An exposed β-strand edge offers backbone hydrogen bonds to any strand that lines up with it, while a nonpolar helix face beside it calls for close side-chain packing. A binder at this site on the acyl-CoA thioester hydrolase YbgC, from Gammaproteobacteria, had to serve both surfaces at once.

Target sequence: MPESLAEFRLPIRVYVEDTDAGGIVFYANYLKYMERARTELMRSLGFDKPALFDDMQFVVSQVSLKYHSPAILDDQISVTAVLSKASRVTFEMTQHVFRGDELLVEGWVKVACINSTSKRPQGMPKPMFNALTENFNQQA

Starting minibinder: HNLVKFTSKYSRRDLMAMYEVLKYFYDRGVEGLTLTVTVTDPKTGEKQTATVEANREEMKEQIEQLKEELAKQ

The two are predicted to dock like this:
Amino acid sequence: MPESLAEFRLPIRVYVEDTDAGGIVFYANYLKYMERARTELMRSLGFDKPALFDDMQFVVSQVSLKYHSPAILDDQISVTAVLSKASRVTFEMTQHVFRGDELLVEGWVKVACINSTSKRPQGMPKPMFNALTENFNQQA
Amino acid sequence: HNLVKFTSKYSRRDLMAMYEVLKYFYDRGVEGLTLTVTVTDPKTGEKQTATVEANREEMKEQIEQLKEELAKQ
């Protein structure tokens, strides 16, 4: 059991508000679920976005997504976020959407750390970087 | 990069799905996107994949092509 990887799993029930007229989840809603999972991963590492990051923000710069099969109304799905790489100014996460054992959506994101005002790259606080890299390095 | 020529071989649902994702990230300033969707030929039911691999300008081009094809269907 690889406890060294920073990971969060977000359980979601699909409700009618998530779906189109045919009962299939709007593709944009997976992106929102994935963002929530990333937020909760950071929270699990001890980082409350507003309190810790007044002058920093995270923005997605690169994305890779593979949509295999849709989630449908009343599905119970699990949305994951797993850290796969980190530097002082970026990190990468692998994200999946499961229904039971079935992989519905594969994702990868590269997130840049920028100054909220200047929009230029900004190194994340050292405690945050250390928390991210400590978990990542444990898999070595 | 890898762009898709959108045609009537794509169902309206698949075209809308690709449009939603491209637009979502383009509007949010994403600089590179790789999007792979399992698509179904609406006539035959045959499944295959469509992959867009695009920078910002290519995403914009793909979004406009999707809008044009959706307008035909």

The binder's first strand paired with the target strand along S61 to Y67, and its first helix lay against target Y27, A28 and L31. All structures and outcomes here were computed from models of the interface, not measured. Each design was made from, and compared with, the best so far, called the working design.

The first design was Y24->M/T36->W. Binder Y24, in the helix, had packed against target L31, while T36, in the strand, paired with target L65 and Y67 and touched K66. The result was a much poorer predicted binder. Both new residues reached more of the target, but binder E20 lost its hydrogen bonds to the backbone of target Y27 and A28. The extra packing may have unseated the helix.

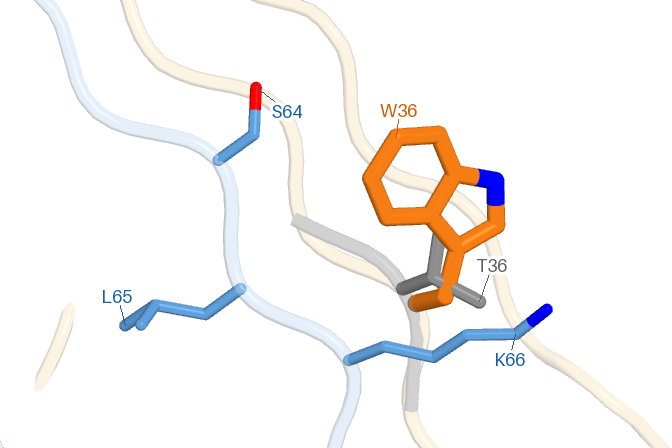
T36->W beside target S64, L65 and K66, with the old side chain gray, the new one orange and target residues blue. Dashes in these pictures mark polar contacts in a single prediction; the text goes by what most predictions agree on, which may be fewer bonds.

In R13->A/A17->F/T38->N, the arginine had formed a salt bridge with target D20, the alanine touched target Y27, and the threonine hydrogen-bonded to the backbone of target Y67. This was a poorer predicted binder. F17 reached target Y67, but A13 made no steady contact, N38 only grazed the target, and binder E20 lost its hydrogen bonds. These polar losses probably outweighed the added ring.

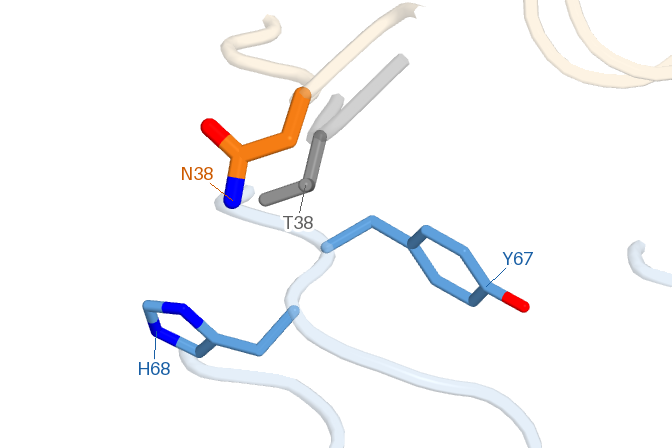
T38->N near target Y67 and H68.

V21->E/L35->R replaced a helix valine nestled among target Y27, L31 and Y67 and a strand leucine resting on that same Y67. A much poorer predicted binder emerged, with no reliable placement on the target. Burying charged groups in a nonpolar patch is costly, which is the likely explanation.

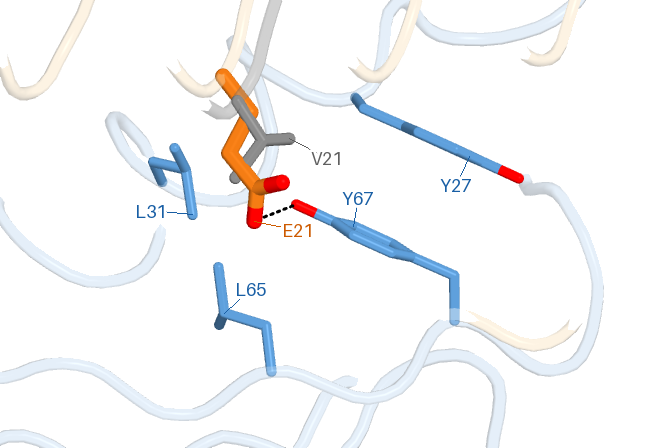
V21->E with target Y27, L31, L65 and Y67.

G32->L/T34->L/T36->G altered the strand residues whose backbones paired with target S61, V63, L65 and Y67. It made a much poorer predicted binder. The pairing survived and L32 touched target Q62, but G36 had no side chain to lay on target K66. Threonine favors strands, so losing it at both positions may have mattered.

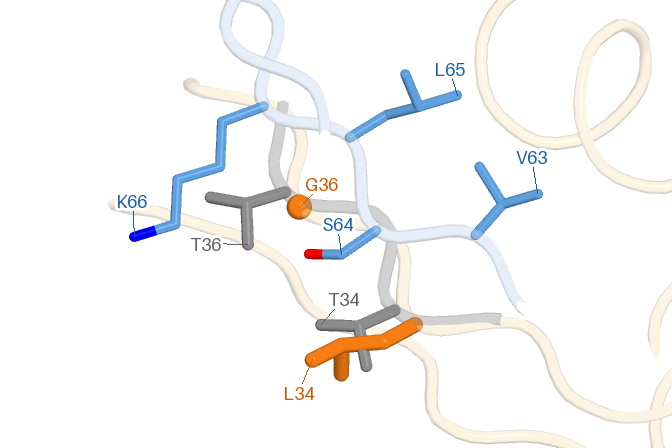
T34->L and T36->G opposite target V63, S64, L65 and K66.

Next came E31->D/L35->Y, changing a loop residue bonded to the backbone of target S61 and the leucine on target Y67. This too was a much poorer predicted binder. The binder shifted, D31 lost steady contact, Y35 merely brushed target V63, and the salt bridge from binder R13 broke. Tyrosine may have been too bulky for the leucine's space.

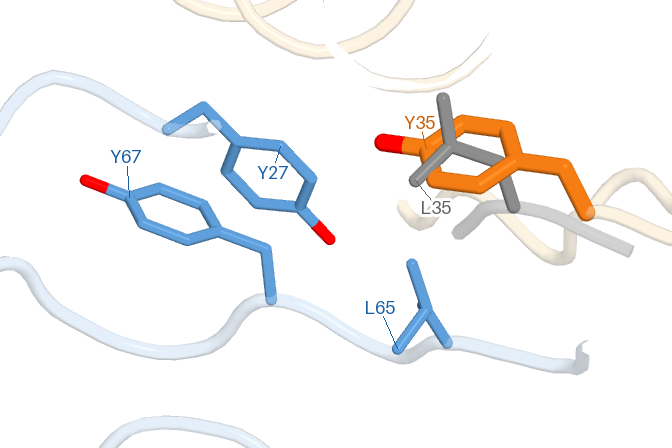
L35->Y near target Y27, L65 and Y67.

V21->L/L33->N/V37->L involved the central helix valine and strand residues that packed against target V63 and Y27, respectively. The combination was a much poorer predicted binder. In a displaced pose, L21 kept only target L31, N33 had no steady partner and L37 hardly reached V63. Altered shape and lost nonpolar surface could both have contributed.

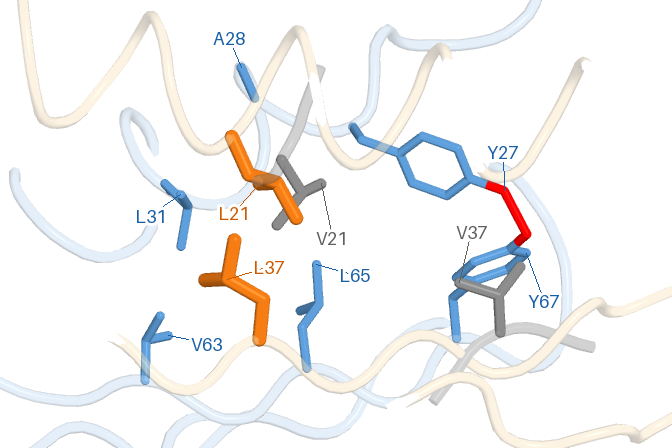
V21->L and V37->L among target Y27, A28, L31, V63, L65 and Y67.

In G32->F/V37->P, the glycine had paired with target S61 and V63, and the valine had touched target Y27. The outcome was a much poorer predicted binder. Those contacts persisted and F32 added target Q62, although binder E20 lost its bond to Y27. Proline lacks a backbone NH and may have strained the binder's own sheet.

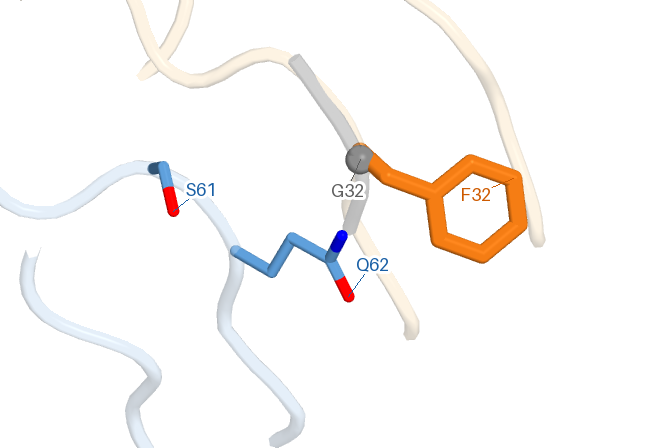
G32->F beside target S61 and Q62.

R13->K/Y24->V changed helix residues that had contacted target D20 and I24 (the arginine) and L31 (the tyrosine). It gave a poorer predicted binder. K13 kept the salt bridge but not I24, V24 still touched L31, and binder E20 again lost its hydrogen bonds. Preserving charge was apparently not enough to keep the helix in place.

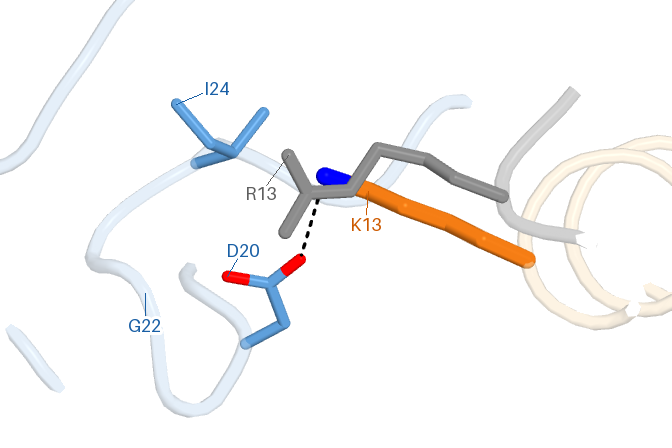
R13->K near target D20, G22 and I24.

L33->W/T38->M replaced the leucine against target V63 and the threonine bonded to target Y67. This design was a much poorer predicted binder, and no dependable complex was modelled. Crowding by tryptophan and loss of the threonine hydroxyl were both plausible causes.

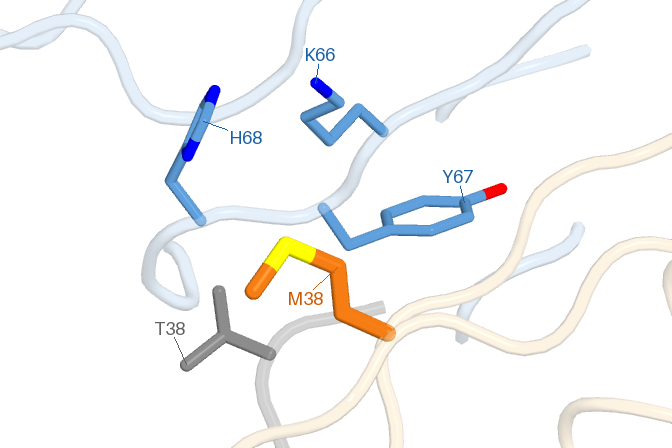
T38->M beside target K66, Y67 and H68.

V21->E/E31->W/T36->D changed the central helix valine, the loop residue bonded to target S61 and the threonine paired with target L65 and Y67. A much poorer predicted binder resulted, again without a trustworthy pose. Both designs with E21 had behaved this way, suggesting that charge was unwelcome there, though neither tested it alone.

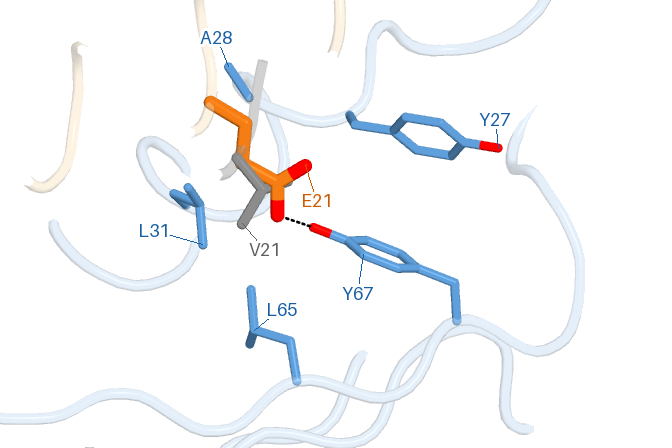
V21->E amid target Y27, A28, L31, L65 and Y67.

A17->M/L33->Y/T36->H enlarged residues that had touched target Y27, V63 and K66, in that order. It proved a much poorer predicted binder. M17 reached target I24 and F26, but Y33 barely met the target, H36 lost the pairing with target Y67, and binder E20 lost its hydrogen bonds. The added bulk probably disturbed both helix and strand.

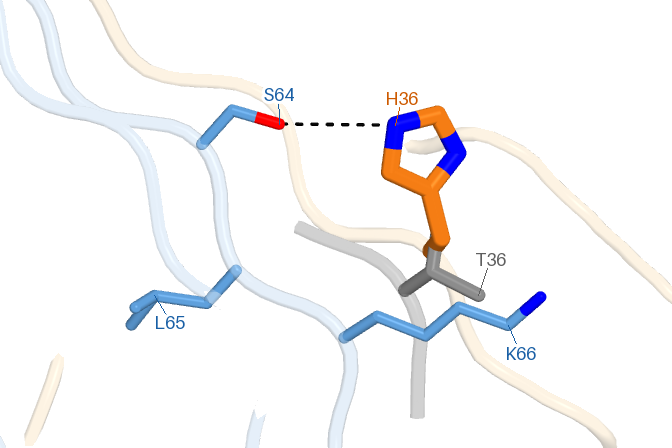
T36->H opposite target S64, L65 and K66.

N2->H/E61->K changed a loop residue near the binder's N-terminus and a residue in its second helix, neither in steady contact with the target. This was a better predicted binder and became the working design. The new residues made no steady contact either, so contacts did not explain the gain; an effect on the binder's fold or charge was possible.

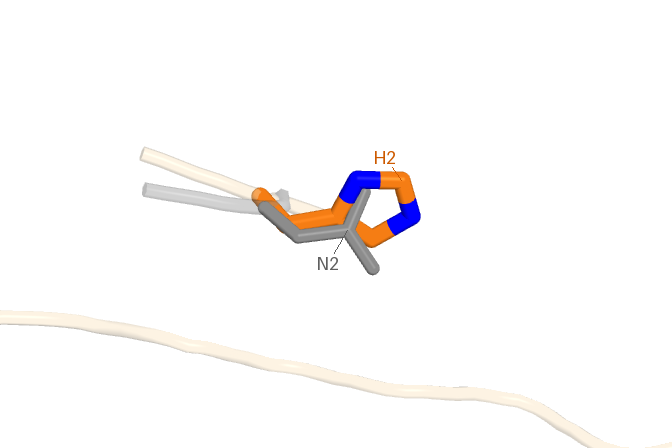
N2->H, with no target residue close enough to be drawn.

On that background, L35->N/T36->V replaced the leucine on target Y67 and the threonine paired with target L65 and Y67. It was a much poorer predicted binder. Both new residues only skimmed the target strand, and binder E31 lost its bond to target S61. A polar amide in place of leucine may have loosened the pairing.

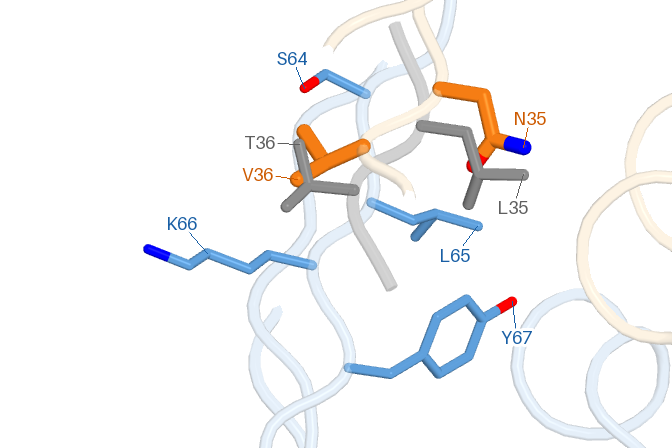
L35->N and T36->V along target S64, L65, K66 and Y67.

In F25->I/G32->H, the helix phenylalanine had packed against target L31, V63 and L65, and the glycine had paired with target S61 and V63. The design was about equal as a predicted binder and was not kept. I25 retained only L31, H32 preserved the pairing, and binder Y24 gained packing on target A28 and K32 while losing a hydrogen bond to E35. Gains and losses may have cancelled.

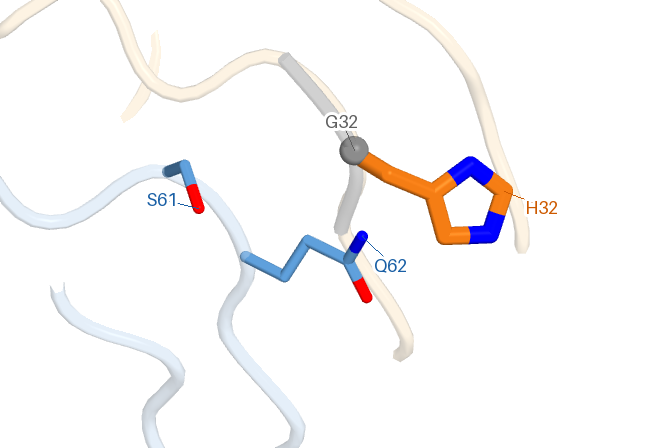
G32->H beside target S61 and Q62.

A17->F/E20->I/E31->D changed the alanine on target Y27, the glutamate bonded to the backbone of target Y27 and A28, and the loop residue bonded to target S61. This yielded a much poorer predicted binder. F17 added target Y67 and D31 kept its bond, but I20 only packed against A28, and binder V21 lost both target tyrosines. Isoleucine cannot accept side-chain hydrogen bonds, a likely part of the cost.

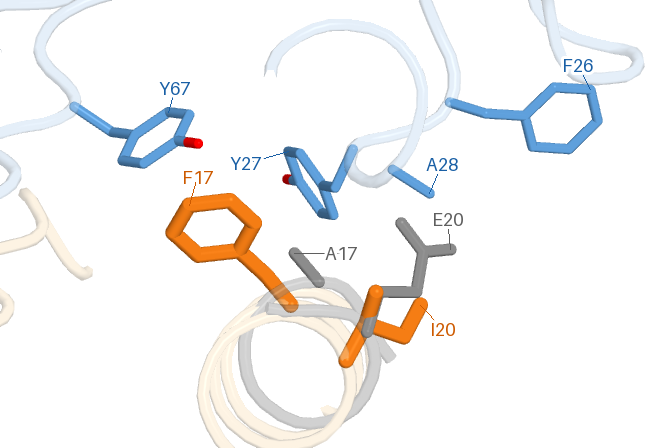
A17->F and E20->I near target F26, Y27, A28 and Y67.

V30->N/V52->S/L70->I replaced a loop valine that packed against target V60, along with residues in the second strand and second helix that had no steady target contact. It was a better predicted binder and became the working design. N30 hydrogen-bonded to the backbone of V60, while S52 and I70 stayed off the target. The binder moved, its strand sliding by two residues; R13 lost its salt bridge, and M16 came onto target Y27. The new loop bond may have favored this register, but no design separated the replacements.

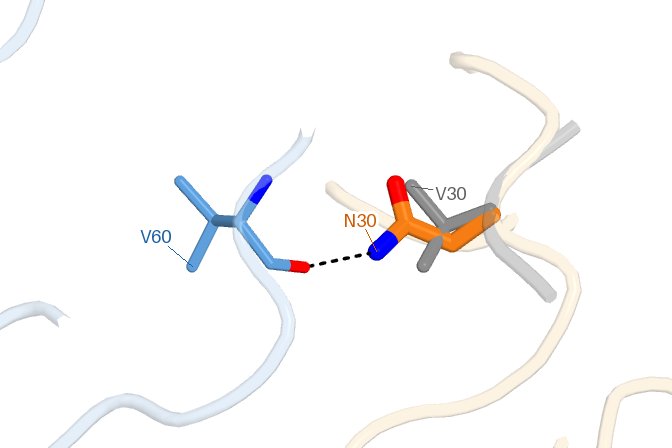
V30->N beside target V60, with the old binder laid onto the new pose.

That design, carrying N2->H/V30->N/V52->S/E61->K/L70->I, was the best overall and a much better predicted binder than the start, with a confidently modelled interface.

Final sequence: HHLVKFTSKYSRRDLMAMYEVLKYFYDRGNEGLTLTVTVTDPKTGEKQTATSEANREEMKKQIEQLKEEIAKQ

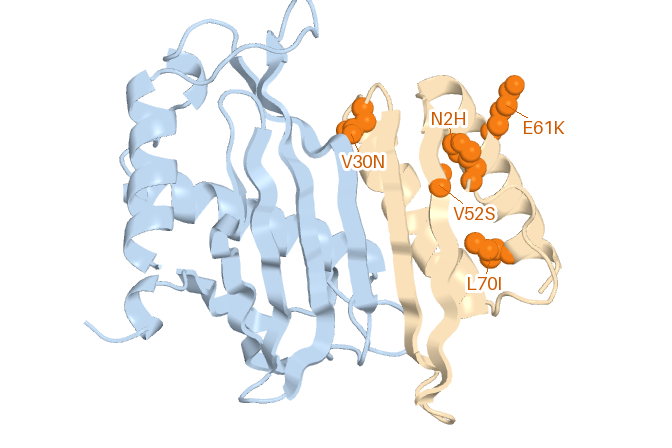
The final complex, with the target pale blue, the binder pale orange and side chains that differ from the start as orange spheres.

The predictions favor a binder that pairs along target S61 to Y67, here through threonines 34, 36, 38 and 40. Between them, moderately sized nonpolar residues (L33, L35, V37 and V39) cover target V63 and Y67, and a polar N30 bonds to the backbone of target V60. In the helix, the favored arrangement has a small A17 against target Y27 and Y67, nonpolar V21 and F25 around target L31, and E20 accepting hydrogen bonds from the backbone of target Y27 and A28. Binder Y24 and R28 supply polar partners for target E35.

Although no replacement was tested alone, the predictions argue against charge at binder position 21, polar or large aromatic residues at 33 and 35, proline in the strand, and giving up E20 or T36. Larger side chains often added contacts without improving predicted binding.